The target was an Ecp2 effector protein domain-containing protein from Chaetomiaceae.

Target sequence: MRSAAVLLFAAFTGSAFSAPSQVARNEGYVIPDLGDGVFTASFGEHGLVNVTRISDIDYDAVPGVSARDGLAPRALPISRFGCYRASQNHNDWEIVRANFKNMCNQGVRIPGHGIRYAVSGVQVAFGCSWGGENACSGGEYDEFLAFINGNCGGWNGGWVDMDNWKKQYGMEQRGEAICGRSISWG

Starting minibinder sequence: MPRVEIEKLPLGPNGEPRYLFVLFDEDDREVVRARVSEAQMKRLIAAVMDGEGTNERLEPILRAQA

This is the structural model for those sequences.
Amino acid sequence: MRSAAVLLFAAFTGSAFSAPSQVARNEGYVIPDLGDGVFTASFGEHGLVNVTRISDIDYDAVPGVSARDGLAPRALPISRFGCYRASQNHNDWEIVRANFKNMCNQGVRIPGHGIRYAVSGVQVAFGCSWGGENACSGGEYDEFLAFINGNCGGWNGGWVDMDNWKKQYGMEQRGEAICGRSISWG
Amino acid sequence: MPRVEIEKLPLGPNGEPRYLFVLFDEDDREVVRARVSEAQMKRLIAAVMDGEGTNERLEPILRAQA
């Protein structure tokens, strides 16, 4: 069994630049312990690289109202989702939600092959791209939260994949792996 | 701590939502994989989140065709 996997590696890694393997996408990433803030990072072979603080947390932030927050929902093209642990922290949840949404509404994008996240206290709000640089909006993020609260129970957290967009949104506890698919496919 | 992952499947013949429900145990081993209706999916997730994520507790939900 290992011989077949090794042959597969040899066929692909010998001629191309070292893109992250499918294993990294399945397992996710744990954000570094750099305190509260809004960050970007890139996916690397051994974890997140180029981790950059782009803002401090605004603890008094109120989520901006985008034109899409008050309109009929445009269904995210959700392909897959997962539910995290029960009983996420409500106050930290609202702080990271507001900070993540407001950065999206200001036009801050999710980096290609990377992540943008807001972390405060014990919560992380995040968006990931397995493709190129990807836009985000506060309306999309709140549609995501409504979906997982409706399907996973309120305040439990979760993630959604939009496979055609190579994009994931999520809400999880600090210290847990994010931007992964918890299903171990082998 | 069990993990739940769900994949959205093509709609059923009457346009009804269909899902692949996958449950992993604390060792990341797949222990349930089933095609389910939306109602079953919601009941299965609720059972797992309430700590009842064993085959014995989930099997009646999987067999119920409500």
């Amino acid at each position: 069994m290992r011989s077949a996997a090794v042959l597969l590696f040899a066929a692909f890694t010998g001629s191309a630049f070292s893109a992250p393997s499918q294993v990294a996408r399945n397992e996710g990433y744990v954000i570094p312990d750099l305190g509260d803030g809004v960050f970007t990072a890139s996916f690397g072979e051994h974890g997140l690289v180029n981790v950059t603080r782009i803002s401090d947390i605004d603890y008094d932030a109120v989520p901006g109202v985008s034109a899409r927050d008050g309109l009929a929902p445009r269904a995210l093209p959700i392909s897959r989702f997962g539910c995290y642990r029960a009983s996420q922290n409500h106050n930290d949840w609202e702080i990271v939600r507001a900070n993540f949404k407001n950065m999206c509404n200001q036009g801050v994008r999710i980096p290609g092959h990377g992540i943008r996240y807001a972390v405060s206290g014990v919560q992380v709000a995040f968006g990931c791209s397995w493709g190129g640089e990807n836009a985000c909006s506060g309306g999309e993020y709140d549609e995501f939260l409504a979906f997982i609260n409706g399907n996973c129970g309120g305040w439990n957290g979760g993630w959604v994949d939009m496979d055609n967009w190579k994009k994931q949104y999520g809400m999880e506890q600090r210290g847990e792996a994010i931007c992964g698919r918890s299903i171990s496919w082998g | 701590m069990p993990r739940v992952e769900i994949e959205k499947l093509p709609l059923g013949p009457n346009g009804e939502p269909r899902y692949l429900f996958v449950l992993f145990d604390e060792d990341d081993r797949e222990v349930v994989r089933a095609r389910v209706s939306e109602a079953q999916m919601k009941r299965l997730i609720a059972a797992v989140m309430d700590g009842e994520g064993t085959n014995e507790r989930l099997e009646p939900i999987l067999r119920a065709q409500a």

Every structure and outcome described here was predicted computationally, and none was measured.

## Mutant 1: M1→Y

The mutation M1→Y, in the binder's N-terminal loop, ranked better than the starting design. Methionine had only grazed target R85, whereas tyrosine packed against both Y84 and R85, probably because its ring offered them a broader surface. This mutant became the parent.

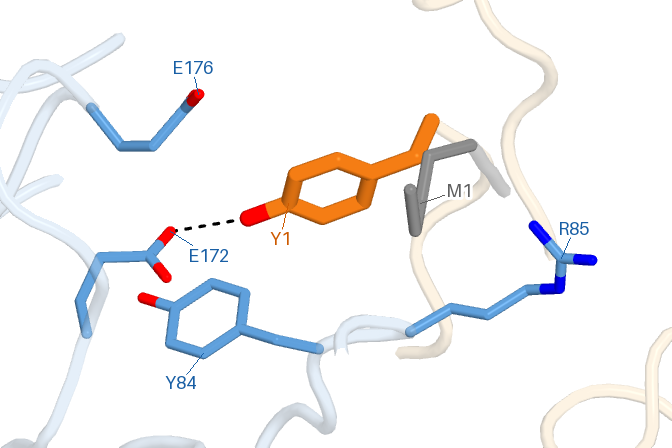
M1→Y near target Y84, R85, E172 and E176, with the old binder laid onto the new pose, the old side chain gray, the new one orange and target residues blue. Here and below, any dashes link polar atoms that lie close in one sampled model; the text follows the consensus of the predictions, so the two can differ.

## Mutant 2: D50→A

Replacing D50→A in the binder's first helix left the ranking essentially unchanged. Neither residue made lasting contact with the target, and although the pose shifted, the carboxylate appeared dispensable. The parent was retained.

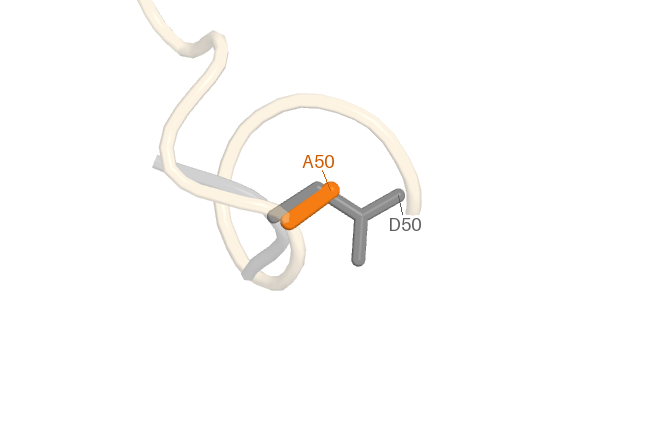
D50→A, with the old binder laid onto the new pose and no target residue near enough to draw.

## Mutant 3: L23→Y

With L23→Y, in the binder's second strand, the mutant ranked far higher and became the parent. Neither side chain steadily touched the target, so the effect was presumably indirect. Binder Y1 gained packing against target E172 and E176, and binder P2 formed a backbone hydrogen bond with R85. Binder R3 no longer lay near the like-charged target R25, while binder I45 lost its packing on C83.

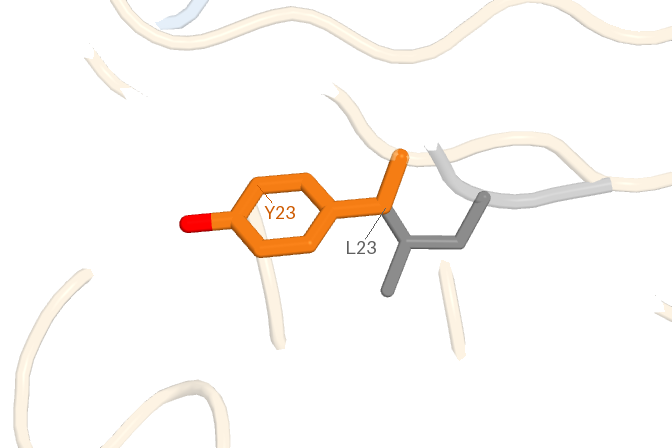
L23→Y, with no target residue near enough to draw.

## Mutant 4: V4→Y/L20→W

The pair V4→Y/L20→W, in the binder's first and second strands, was far inferior by the score and was discarded. Y4 kept valine's backbone hydrogen bond and packing with target C83, and added a hydrogen bond to the N151 backbone. W20 only brushed target I183, where leucine had packed on W185. Binder Y1 also lost its packing on E172, and binder M41 and I45 theirs on F81. The larger rings may have disturbed the fit, but their effects could not be separated.

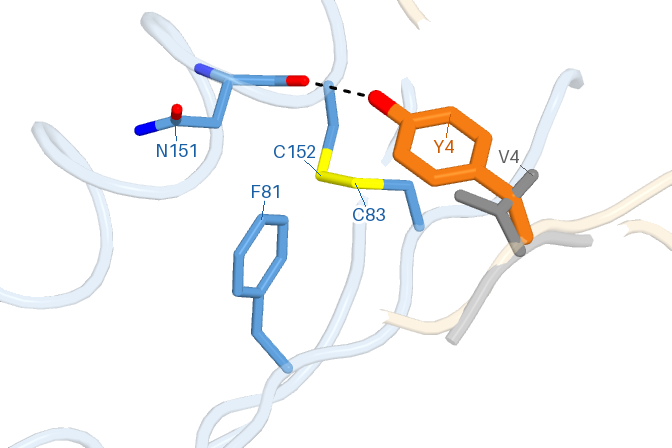
V4→Y beside target F81, C83, N151 and C152.

## Mutant 5: E7→V

The predicted effect of E7→V, in the binder's first strand, was strongly negative, and the parent stood. Valine still packed on target R80 and also reached W185, but could not reproduce glutamate's salt bridge to R80. Binder Y1 lost its packing on E172, and binder V48 its backbone hydrogen bond to R85. Nonpolar contact seemed a poor substitute for the charge pair.

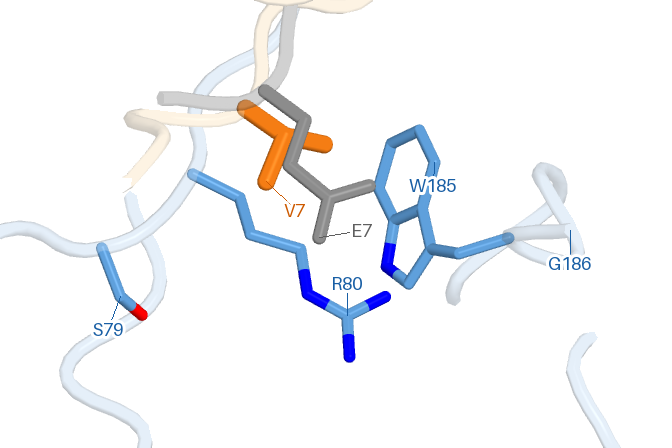
E7→V beside target S79, R80, W185 and G186.

## Mutant 6: P2→I/L20→Y

Combining P2→I in the binder's N-terminal loop with L20→Y in its second strand ranked far worse, and neither mutation was kept. In the parent, P2 had packed on target R85 and hydrogen-bonded to it through the backbone, while L20 had rested on W185. The mutant could not be placed reliably, so no new contacts were available to explain the decline.

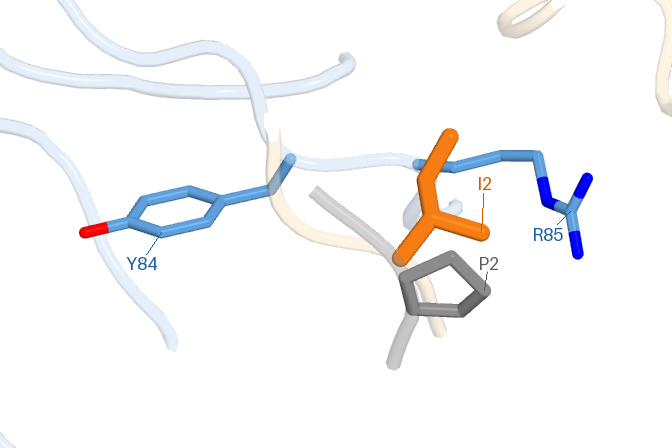
P2→I near target Y84 and R85, with the mutant laid onto the parent's pose.

## Mutant 7: R33→Y/T54→P

The mutant R33→Y/T54→P, altered in the binder's third strand and a later loop, underperformed in silico and was dropped. R33 had packed on target W185, and T54 had hydrogen-bonded to R85. Neither replacement held a contact, and proline lacks threonine's hydrogen-bonding hydroxyl. The pose shifted, and packing was lost between binder Y1 and target E172 and between binder M41 and target F81. Either mutation could have been responsible.

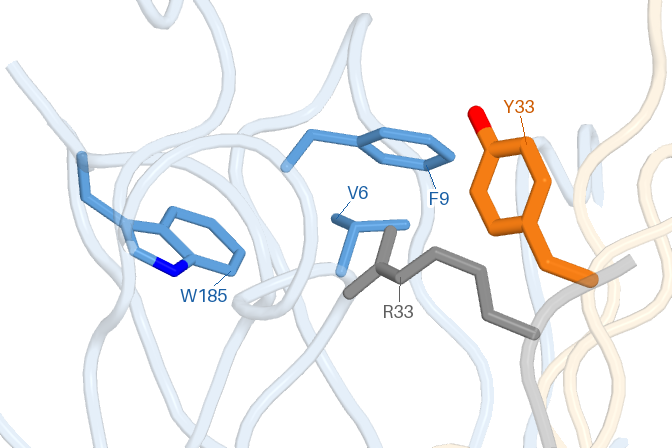
R33→Y with target V6, F9 and W185.

## Mutant 8: Y1→D

At the binder's N-terminus, Y1→D ranked far lower and was not adopted. Tyrosine had packed against target Y84, R85, A86, E172, Q173 and E176, and hydrogen-bonded to E172. Aspartate gave up all of this and placed a negative charge near E176. The pose moved, and binder P2 and V48 lost their backbone hydrogen bonds to R85. A short acidic side chain appeared ill suited to this broad, partly acidic patch.

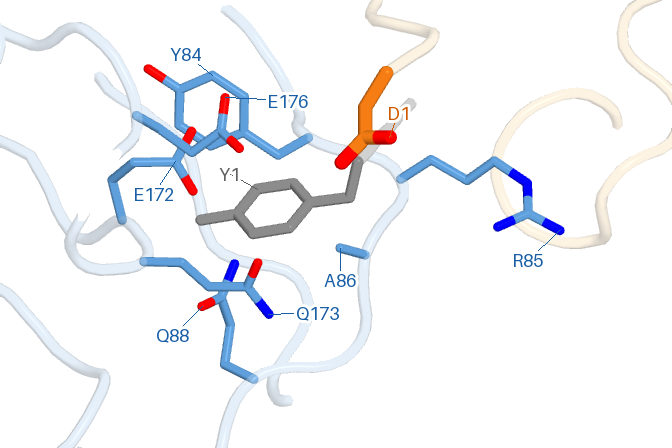
Y1→D among target Y84, R85, A86, Q88, E172, Q173 and E176.

## Mutant 9: V4→I/V22→K

The substitutions V4→I/V22→K, in the binder's first two strands, were inferior by the score, leaving the parent in place. I4 preserved the backbone hydrogen bond and packing with target C83, but K22 lost valine's contact with W185. Binder M49 gained packing on N156, while binder Y1 lost it on E172. Putting a charge in place of a nonpolar contact was a plausible cause, although it was not tested alone.

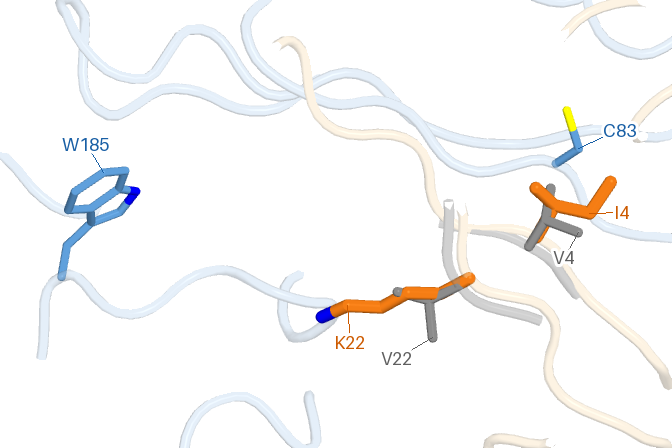
V4→I/V22→K with target C83 and W185.

## Mutant 10: Y1→W/R33→Y

Together, Y1→W at the binder's N-terminus and R33→Y in its third strand underperformed by a wide margin in silico and were rejected. Tryptophan retained packing only on target A86 and E176, without the hydrogen bond to E172, and Y33 again failed to hold W185. As the pose shifted, binder P2 lost its backbone hydrogen bond to R85, R3 its packing on Y84, and V4 its packing on C83. Tyrosine's shape and hydroxyl may have mattered more than aromaticity alone, though R33→Y confounded the comparison.

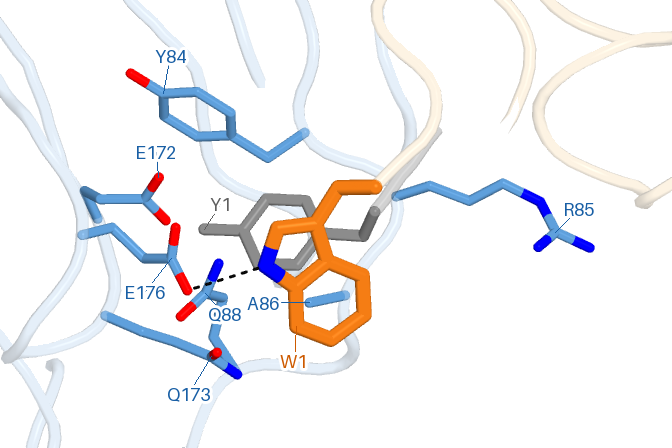
Y1→W among target Y84, R85, A86, Q88, E172, Q173 and E176.

## Mutant 11: P2→E/E7→D

For P2→E/E7→D, in the binder's N-terminal loop and first strand, the predicted effect was strongly negative, and the parent was kept. No dependable pose emerged to compare with the parent's contacts between P2 and target R85 and between E7 and target R80. Aspartate has glutamate's charge but is one methylene shorter, so it may have reached R80 less easily.

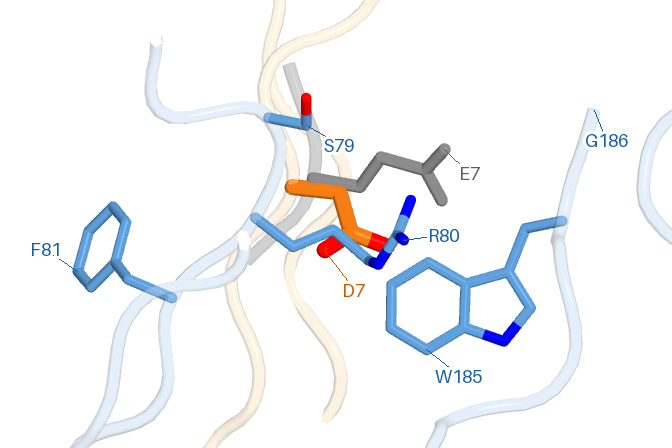
E7→D near target S79, R80, F81, W185 and G186, with the mutant laid onto the parent's pose.

## Mutant 12: P2→E/D28→L

The mutant P2→E/D28→L, with both changes in binder loops, outperformed the parent in silico and replaced it. E2 kept proline's backbone hydrogen bond and packing with target R85 and added a salt bridge to it. Position 28 had no stable target contact before or after. Binder R3 gained salt bridges to E172 and E176, and binder M49 a backbone hydrogen bond to R85. Charge complementarity offered a likely explanation, although D28→L could have contributed. Because E2 was tolerated here, E7→D became the likelier cause of the preceding decline.

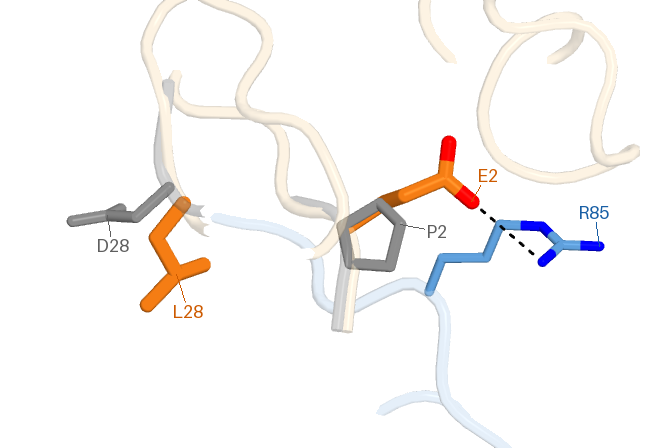
P2→E/D28→L with target R85.

## Mutant 13: R3→D/D50→N

Introducing R3→D/D50→N into the binder's first strand and first helix gave a lower ranking, and the pair was set aside. D3 still packed on target Y84 but lost arginine's salt bridges to E172 and E176. N50, like D50, made only marginal contact with R85. The pose shifted, and binder M49 lost its backbone hydrogen bond to R85. Since alanine had earlier been tolerated at position 50, the charge reversal was the more probable cause.

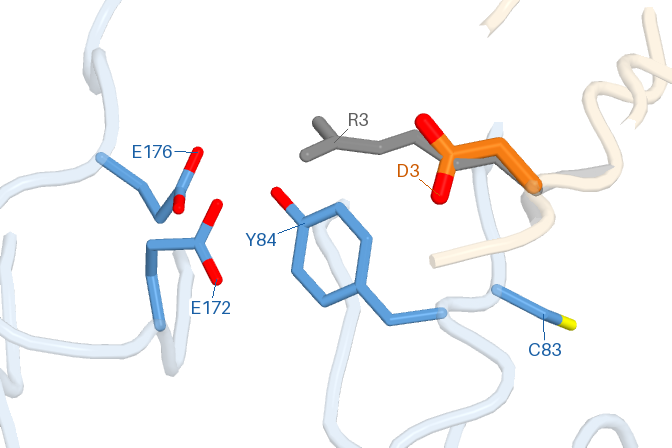
R3→D beside target C83, Y84, E172 and E176.

## Mutant 14: M49→K

In the binder's first helix, M49→K ranked far worse and was not carried forward. Methionine had packed against target C83, Y84, R85, C152 and N156, with a backbone hydrogen bond to R85. The lysine mutant yielded no trustworthy pose. Its charge was presumably hard to accommodate in this partly nonpolar site beside an arginine.

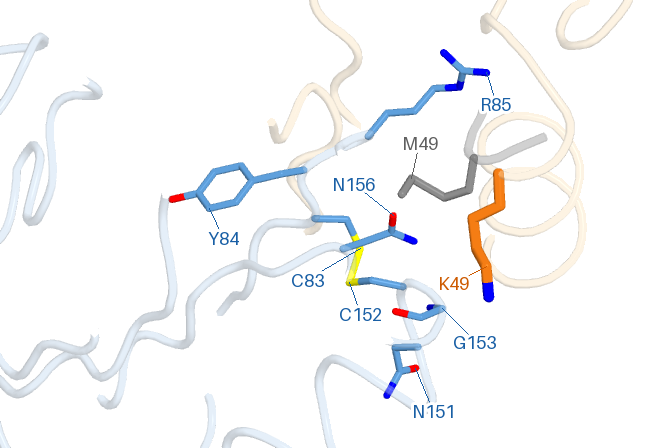
M49→K near target C83, Y84, R85, N151, C152, G153 and N156, with the mutant laid onto the parent's pose.

## Mutant 15: Y1→S/M49→D

The combination Y1→S/M49→D, at the binder's N-terminus and in its first helix, was far inferior by the score and did not displace the parent. Serine kept none of tyrosine's contacts, and aspartate exchanged methionine's interactions for a hydrogen bond to target N156. Binder E2 lost its backbone hydrogen bond to R85, and binder R3 its packing on Y84 and salt bridge to E172. Both replacements were probably too small and polar, though their shares of the decline remained unresolved.

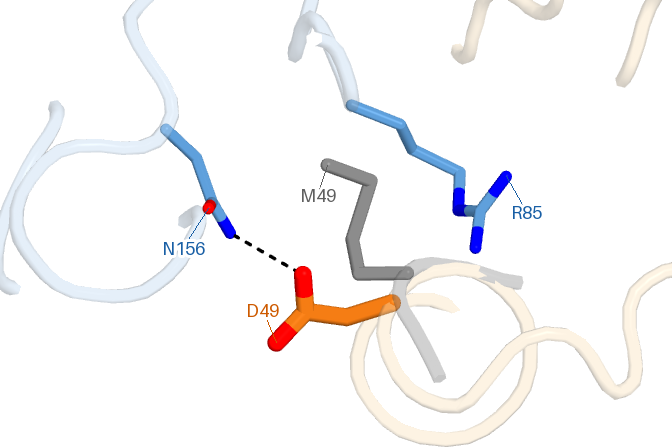
M49→D beside target R85 and N156, with the old binder laid onto the new pose.

## The final design and the target's preferences

Mutant 12, carrying M1→Y/P2→E/L23→Y/D28→L, was the best overall. It ranked far higher than the starting design, and its interface was predicted with confidence.

Final sequence: YERVEIEKLPLGPNGEPRYLFVYFDEDLREVVRARVSEAQMKRLIAAVMDGEGTNERLEPILRAQA

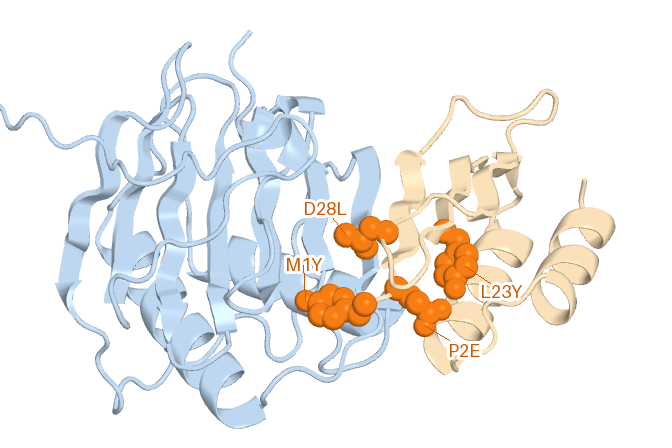
The final complex, with the target pale blue, the binder pale orange and side chains that differ from the start shown as orange spheres.

The predictions favored a binder that paired with the target's strand, with backbone hydrogen bonds from binder V4, I6 and K8 to target C83, F81 and S79, extended by binder E2 to R85. Complementary charges accompanied this pairing: binder E2, E5 and E7 met target R85, R181 and R80, and binder R3 met E172 and E176. Tyrosine was preferred at binder position 1, where it combined broad packing with a hydrogen bond to target E172.

Nonpolar side chains completed the modelled interface, with binder I6 and I45 on target F81 and binder M49 against C83, Y84 and C152. Binder Y23 was also favored despite making no steady contact.

The predictions argued against aspartate at binder position 1, removal of the glutamate at 7 and a charge at 49. With less certainty, because the mutations came in pairs, they also disfavored serine or tryptophan at 1, an acid at 3, larger residues at 4, aromatic rings at 20 or 33, lysine at 22 and proline at 54.